The binder, a nanobody, covers a largely helical surface of a bacterial PHP domain-containing protein, where hydrophobic side chains lie among polar and charged ones. All structures and changes in binding here are predictions, not measurements.

Target sequence: MLMDMHIHTHFSPCSVIDILQLLRKAREIGLDGICITDHDTMASKSVFENIADDLGLCVMIGMEYTTTKGDFLIFGPIEHIQPQMDAEDLLRWVQEEGGIAIPAHPFRKYRPVNYSILQSSKIIEGLNGRNCPSENELSRNWAQEQGNGIKEIGGSDAHTIEEVGRMVTIFEKNMVPPQNLWVRFRY

Starting nanobody: QVQLVETGGGLVQAGGSLRLSCAASGNTSGIYYEGWYRQAPGKQRELVAAINRNGPTIYADSVQGRFTISRDNAKNAVYLQMNSLTPEDTAVYFCNALLIIGGTYGDAKSYWGQGTQVTVSS

Modelled complex:
């Protein structure tokens, strides 16, 4: 199962991607699924609910949540999330609701994740399609240094349609996200 | 409130063409996209095609290359050109509009037309 786990639509101020355009692109390039992680919003959710489930795509609606200590991809029952929580409160709240919070681009030079928070993480974005190669290498090297405990995801961080699918996460055949994130990265 | 009125359905021979029209009236300023769905006897309603007001489109695999969705912004009208019709295209066709109400969590309202019958004889 091939998923792009980090995508922005035009519901993010910095992205120009339309949802119909995105669905068409995902099918054209052979993705099995996409995760919508617009900045601090889930406003795209109703569009997917109305289009119908017969598109043959796994679509997950989450959020890229902005904090002073980094950005986090969040998924699960998060519909009642409050704005502007600090990172520690965000992580606790998401866990209490049964969701998942994933440090995004944790070694991006100008927007990293605070190291003490990163050290407590079990899942990180190891490959980001908008990072330079050295930023991704830092993420991968850090995860390897932690031993077998860190799972890594890949996402494009797409803001234009051409960026969709640049980095993806591969799930095993019998797994569906977000449960049991046993993944292999593929470019 | 938004009202949607479909026209253009009917009986056609296999290989033939039909053009469906959907006229929208009422408070249409918040419409995010319009689409066509269809429901054959004994089947669930399925997406046929959708169009965003800025032009992007999507099609079901079963109609890709045969059907074309388009819109006239001035008339608040959406069209479905159906070519190379087969008996499997026989269904009631519904116009749909999704209106974005807003909010961080994506409140919206979906509006449906009454449906128009398309019958393709072999």
């Amino acid at each position: 199962m091939l998923m792009d786990m980090h995508i922005h639509t035009h519901f993010s101020p910095c992205s120009v991607i339309d949802i119909l355009q995105l669905l068409r692109k995902a099918r054209e390039i052979g993705l099995d699924g996409i995760c919508i992680t617009d900045h601090d919003t889930m406003a795209s959710k109703s569009v997917f609910e109305n289009i119908a489930d017969d598109l043959g795509l796994c679509v997950m609606i989450g959020m890229e949540y902005t904090t002073t200590k980094g950005d986090f991809l969040i998924f699960g029952p998060i519909e009642h999330i409050q704005p502007q929580m600090d990172a520690e409160d965000l992580l606790r709240w998401v866990q209490e609701e049964g969701g998942i919070a994933i440090p995004a681009h944790p070694f991006r030079k100008y927007r990293p994740v605070n190291y003490s928070i990163l050290q407590s993480s079990k899942i990180i974005e190891g490959l980001n399609g908008r990072n330079c190669p050295s930023e991704n290498e830092l993420s991968r090297n850090w995860a390897q240094e932690q031993g077998n405990g860190i799972k890594e995801i890949g996402g494009s961080d797409a803001h234009t349609i051409e960026e969709v699918g640049r980095m993806v996460t591969i799930f095993e055949k019998n797994m569906v996200p977000p449960q049991n994130l046993w993944v292999r990265f593929r470019y | 409130q938004v009202q949607l009125v479909e026209t253009g359905g009917g009986l056609v021979q296999a290989g033939g063409s039909l053009r469906l029209s959907c006229a929208a009236s009422g408070n249409t300023s918040g419409i995010y996209y319009e689409g066509w769905y269809r429901q054959a006897p004994g089947k669930q309603r399925e997406l046929v095609a959708a169009i965003n007001r800025n032009g992007p489109t999507i099609y079901a695999d079963s109609v890709q290359g045969r059907f074309t969705i388009s819109r006239d912004n001035a008339k608040n009208a959406v069209y479905l050109q159906m070519n190379s019709l087969t008996p499997e295209d026989t269904a009631v066709y519904f116009c749909n509009a999704l209106l974005i109400i807003g909010g961080t969590y994506g409140d919206a309202k979906s509006y449906w037309g009454q449906g128009t019958q398309v019958t393709v004889s072999s």

Numbering runs sequentially along each chain, without an antibody scheme. At the outset, the binder's CDR1 lies against target H10, F11, D18, V47, N50 and I51. CDR2 reaches target D18, L23, R27 and L55, while CDR3 runs past the stretch from T41 to N50 and out to E79 and I81. Each mutant is built on the best design so far, the parent sequence.

## Mutant 1: position 105

My read on Y to F at position 105, in CDR3, is probably no real difference in predicted affinity. The tyrosine packs on target E79 and hydrogen-bonds to the I81 backbone. Phenylalanine loses that bond but rests against target M42, I78, E79 and I81, so broader packing may compensate for the missing hydroxyl. The parent sequence stays.

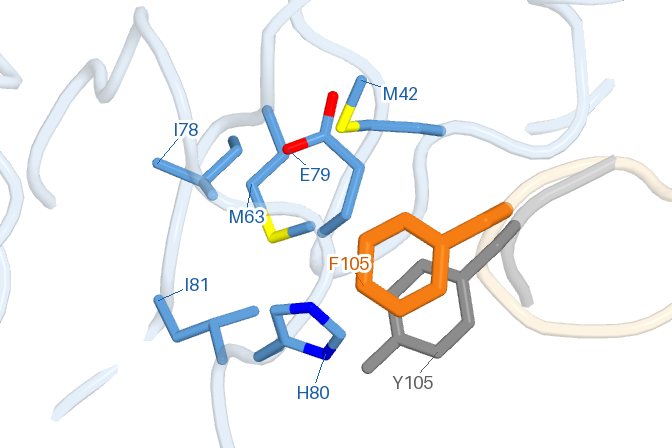
Y to F at position 105 near target M42, I78, E79 and I81, with the old side chain gray, the new one orange and target residues blue. Each close-up shows one of several predicted models, with close polar atoms joined by dashes; the text counts only contacts that most of the models share.

## Mutant 2: position 58

With I to L at position 58, in CDR2, the mutant is predicted to bind better than the parent sequence. Isoleucine touches target L23 and L55. Leucine keeps both and adds L20 and R24, and binder A50 also meets target L20. Moving the branch one carbon outward seems to fit this mostly hydrophobic patch better. This change is carried forward.

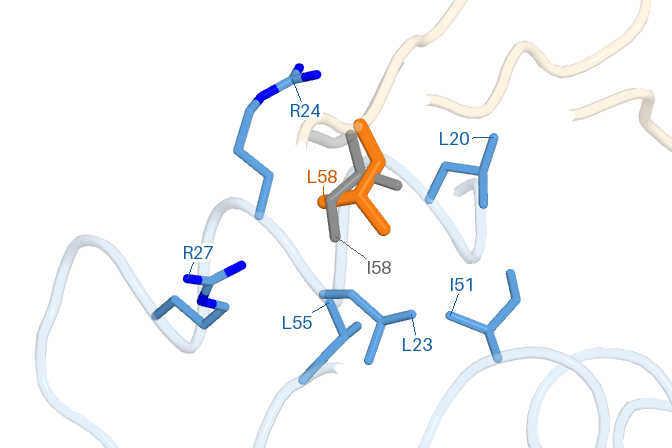
I to L at position 58, among target L20, L23, R24 and L55.

## Mutant 3: position 106

Changing G to T at position 106, in CDR3, is expected to weaken binding greatly. The glycine backbone hydrogen-bonds to target S46, whereas threonine lies against K45 and S46 without that bond. I suspect the loop needs glycine's small size or conformational freedom to get its backbone so close. Glycine stays.

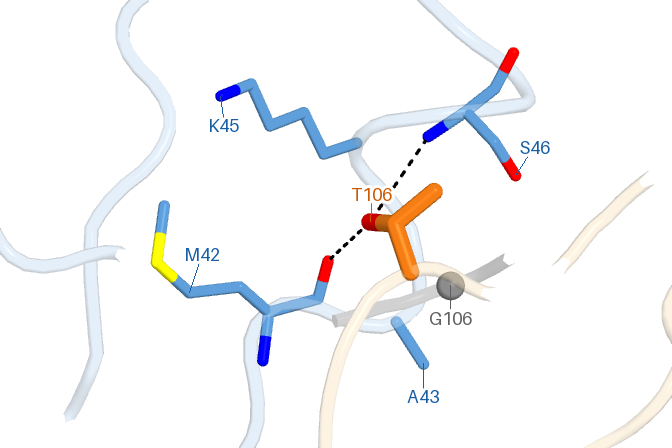
G to T at position 106, beside target K45 and S46.

## Mutant 4: position 100

The prediction places I to V at position 100, in CDR3, about level with the parent sequence. Isoleucine only grazes target S46 and V47, and valine only grazes F11 and V47. Binder L58 loses contact with target L55, but at the changed site there seems little for one carbon to contribute. We keep isoleucine.

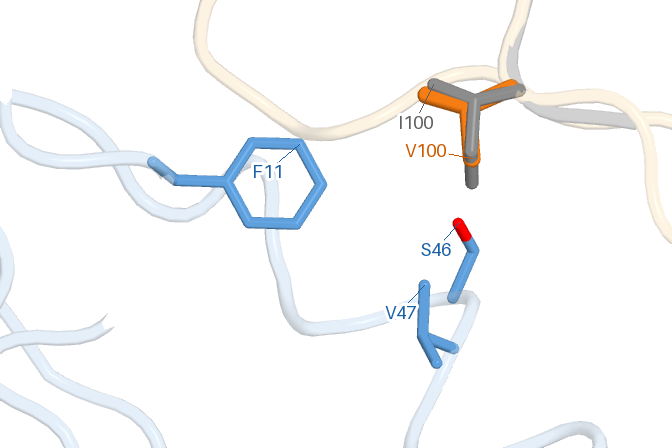
I to V at position 100, near target F11, S46 and V47.

## Mutant 5: positions 33, 51 and 106

Here we have Y to L at position 33, I to L at position 51 and G to N at position 106, and I read the prediction as a large loss in affinity. In CDR1, Y33 packs on target V47 and I51 and hydrogen-bonds to N50; leucine touches L20 and I51 and cannot make that bond. Binder position 51 just brushes target L20 either way.

N106 lies on target A43 without the S46 bond, and binder T104 loses its backbone bonds to target M42 and A43. That fits a need for glycine, though the blame cannot be apportioned. None of these changes is kept.

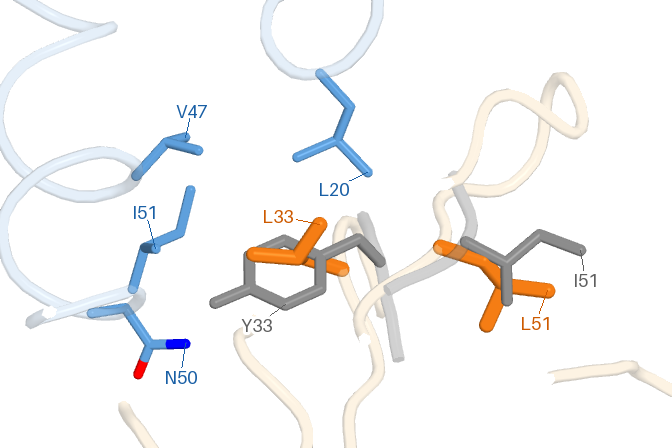
Y to L at position 33 and I to L at position 51, with target L20, V47, N50 and I51.

## Mutant 6: positions 58, 103 and 106

Combining L to W at position 58, G to I at position 103 and G to T at position 106 gives a far worse predicted binder. There is no reliable pose from which to read new contacts. In the parent sequence, L58 sits in its hydrophobic patch, G103 skims target A43 and G106 bonds to target S46. All three changes add bulk, but T106 is damaging by itself, so the other two cannot be judged. The parent sequence stands.

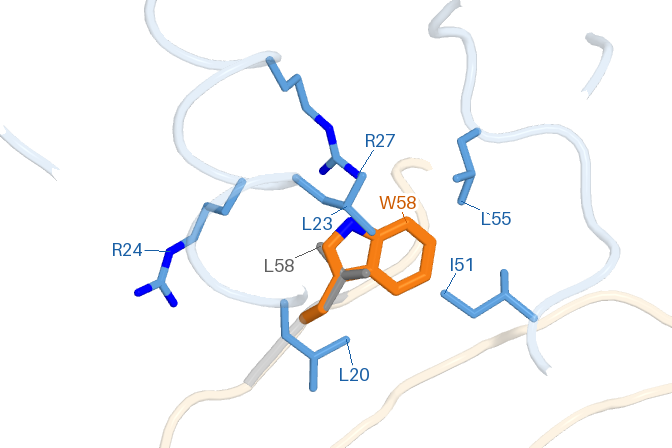
L to W at position 58, with target L20, L23, R24 and L55.

## Mutant 7: position 56

The mutant with P to N at position 56, in CDR2, is expected to bind more strongly than the parent sequence. Proline merely packs against target D18. Asparagine keeps that contact and adds a hydrogen bond, although binder N52 stops packing on the same aspartate. An amide donor plausibly suits an exposed carboxylate better than a nonpolar ring does. This becomes the parent sequence.

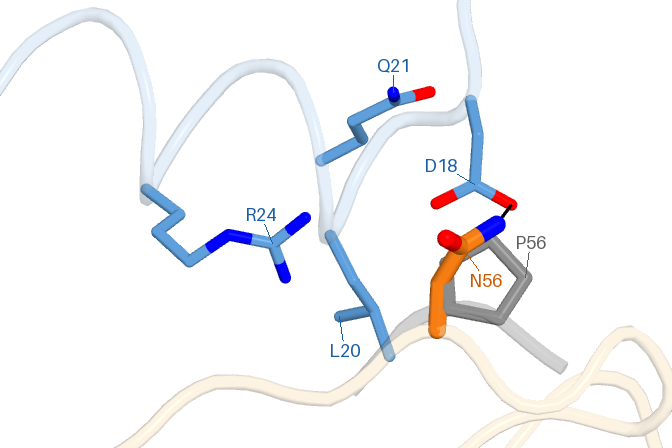
P to N at position 56, near target D18, L20, Q21 and R24.

## Mutant 8: positions 52, 105 and 108

Together, N to D at position 52, Y to T at position 105 and A to S at position 108 are predicted to bind better than the parent sequence. In CDR3, S108 hydrogen-bonds to target S46, which alanine scarcely touched. T105 gives up the tyrosine's contacts with target M42, E79 and I81 and only brushes A43.

In CDR2, D52 still packs on target L20 but swaps a hydrogen bond to D18 for a close approach of like charges, while binder N54 gains a bond to D18. The new hydrogen bonds may outweigh the costs, but no single change can be credited. All three are carried forward.

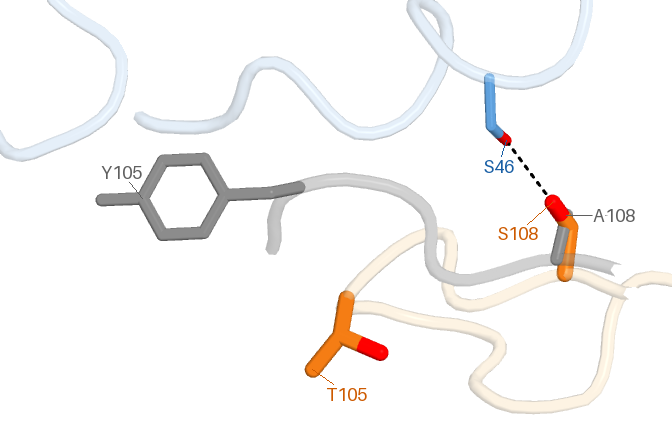
Y to T at position 105 and A to S at position 108, with target S46 and the old binder laid onto the new pose.

## Mutant 9: position 58

For L to F at position 58, my read is probably no real shift in predicted affinity. In this parent sequence, leucine contacts target L23, R24 and L55, and the ring adds L20 and R27. Binder R53 gains a bond to target H10, but binder Y33 loses its V47 contact and its bonds to target N50 and the I51 backbone. Gains and losses may cancel. Leucine stays.

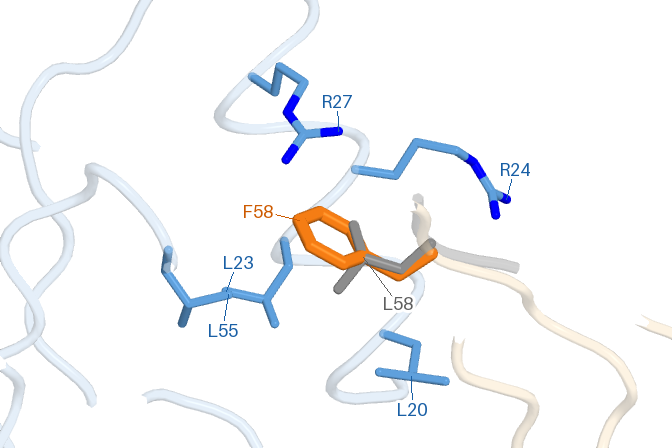
L to F at position 58, among target L20, L23, R24, R27 and L55.

## Mutant 10: position 32

With Y to W at position 32, in CDR1, the mutant is a worse binder by prediction. Tyrosine hydrogen-bonds to target H10 and packs on H10 and V47; tryptophan keeps only the H10 packing. Binder Y33 and Y59 also lose bonds to the target. The larger ring apparently cannot reproduce the hydroxyl's geometry, and we keep tyrosine.

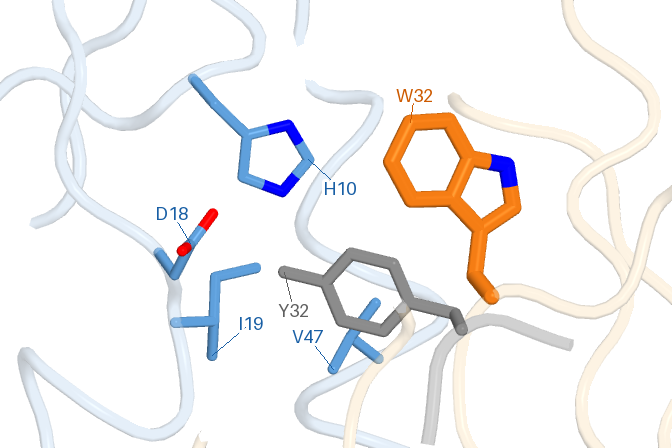
Y to W at position 32, near target H10 and V47.

## Mutant 11: positions 56, 57 and 108

The combination of N to Q at position 56, T to S at position 57 and S to G at position 108 is expected to bind more weakly. Q56 still touches target D18 and Q21, but its hydrogen bond moves from D18 to R24. Position 57 keeps its backbone bond to target R24, while G108 forfeits the bond to target S46. Either lost bond could matter, and the parent sequence is retained.

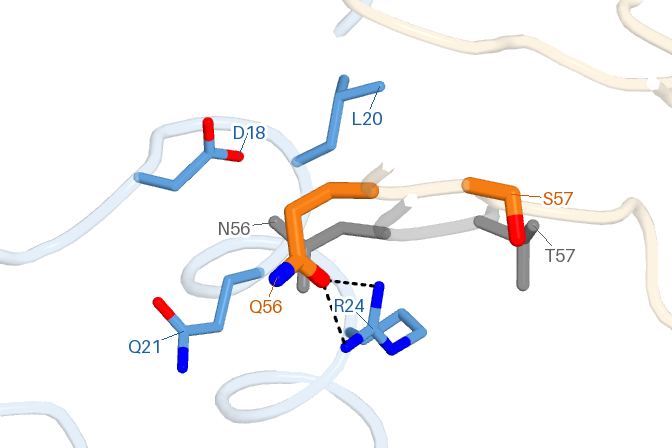
N to Q at position 56 and T to S at position 57, near target D18, Q21 and R24.

## Mutant 12: position 52

Predicted binding puts D to F at position 52 far below the parent sequence. Aspartate sits against target L20 and close to D18. Phenylalanine removes the like charge, yet no trustworthy pose emerges. Since both asparagine and aspartate fit here, I infer that the space is too tight or too polar for a ring. Aspartate stays.

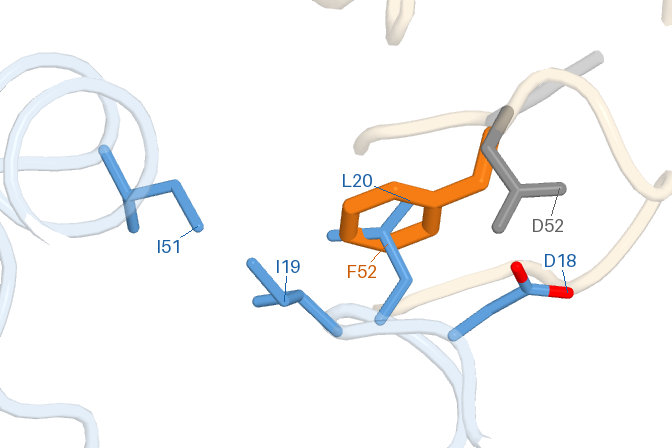
D to F at position 52, laid onto the earlier design's pose beside target D18 and L20.

## Mutant 13: position 59

I read Y to F at position 59, in CDR2, as making little difference to computed affinity. Both residues hydrogen-bond to target R27 through their backbone, so the hydroxyl appears dispensable for binding. The parent sequence is unchanged.

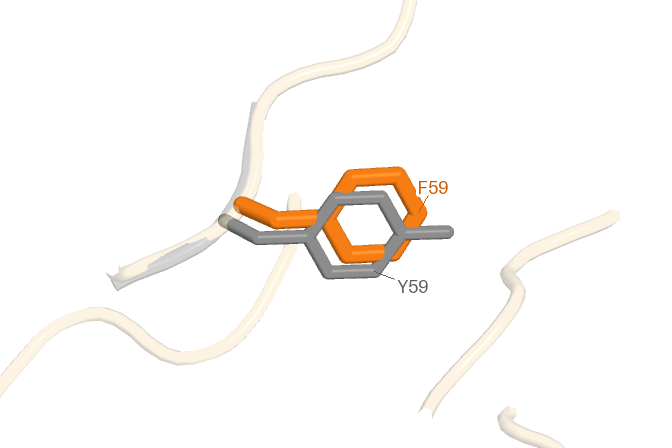
Y to F at position 59, with no target residue close enough to be drawn.

## Mutant 14: positions 33, 56 and 110

With Y to F at position 33, N to D at position 56 and S to G at position 110, the mutant is predicted to be a far worse binder. F33 keeps only its packing on target I51. D56 trades the bond to target D18 for a salt bridge with R24, and binder R53 pairs with D18.

Binder positions 33, 96 and 110 all lose their hydrogen bonds to target N50, and binder G106 loses its bond to S46. The collapse around N50 is my leading suspect, though no change is isolated. We keep none of them.

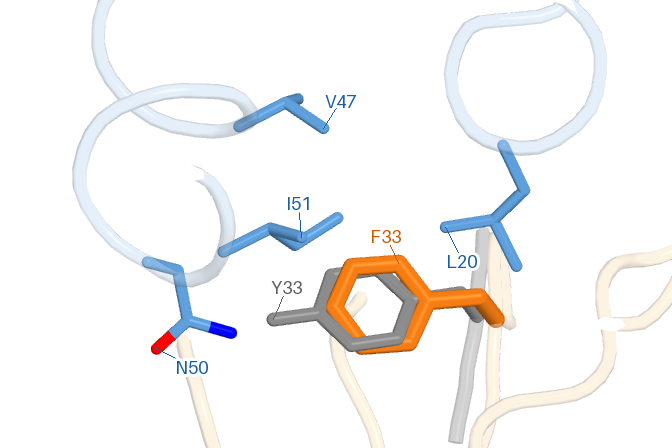
Y to F at position 33, with target V47, N50 and I51.

## Mutant 15: positions 32, 54 and 105

Making Y to W at position 32, N to D at position 54 and T to K at position 105 is expected to give much weaker binding. W32 packs on target H10, I19 and V47 but again lacks the H10 bond. Binder D54 replaces a hydrogen bond to target D18 with a second nearby negative charge. K105, like threonine, makes only glancing contacts, and binder Y33 loses its bonds to target N50 and I51. Repulsion may compound the cost already seen for tryptophan. The parent sequence remains.

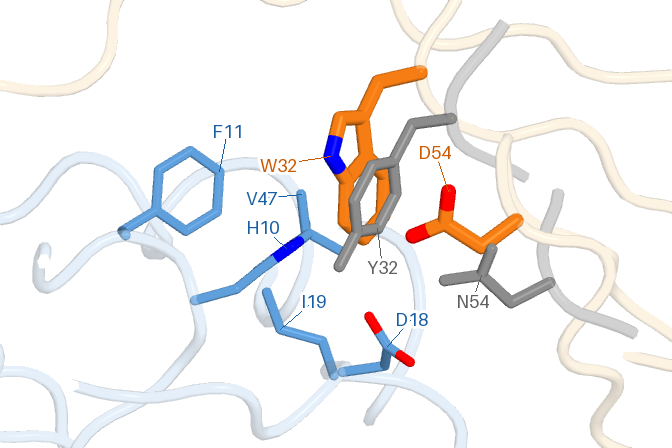
Y to W at position 32 and N to D at position 54, near target H10, D18, I19 and V47.

## Mutant 16: position 98

The model places L to F at position 98, in CDR3, roughly level with the parent sequence in binding. Leucine packs on target V47 and N50. Phenylalanine adds S46, and binder I100 settles against target F11 and V47. The contacts do not explain why this extra packing brings no gain. Leucine stays.

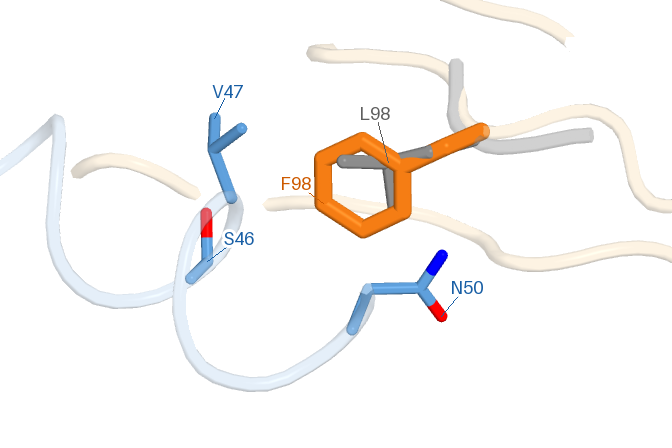
L to F at position 98, beside target S46, V47 and N50.

## What the target favors

The best design overall is mutant 8, which carries D52, N56, L58, T105 and S108. Its modelled interface is confident, and its predicted binding is far better than that of the starting nanobody.

Final nanobody: QVQLVETGGGLVQAGGSLRLSCAASGNTSGIYYEGWYRQAPGKQRELVAAIDRNGNTLYADSVQGRFTISRDNAKNAVYLQMNSLTPEDTAVYFCNALLIIGGTTGDSKSYWGQGTQVTVSS

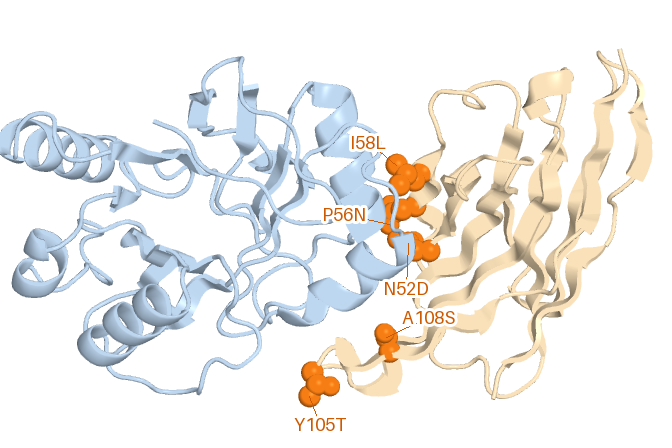
The final complex, with the target pale blue, the binder pale orange and the side chains that differ from the start as orange spheres.

The predictions favor a hydrophobic side chain at binder position 58, against target L23, R24 and L55. Leucine improves on isoleucine, and phenylalanine does about as well as leucine. Beside target D18 they favor neutral hydrogen-bond donors, with N56 directly supported and N54 suggested by a combined change. Position 52 accommodates a small polar residue, even an acid.

They also favor keeping Y32 against target H10, and the bonds from binder Y33, Y37, N96 and S110 to target N50, although those are never tested singly. At target S46, the preferred arrangement is binder G106, probably helped by S108. Target R24 and R27 are held by the backbone of binder positions 57 and 59 and by a salt bridge from framework D61 to R27.

Conservative changes at binder positions 59, 98, 100 and 105 make little predicted difference. The things to avoid are replacing G106, putting large rings in place of Y32 or D52 and, less certainly, stripping hydrogen bonds from target N50 or crowding more negative charge around target D18.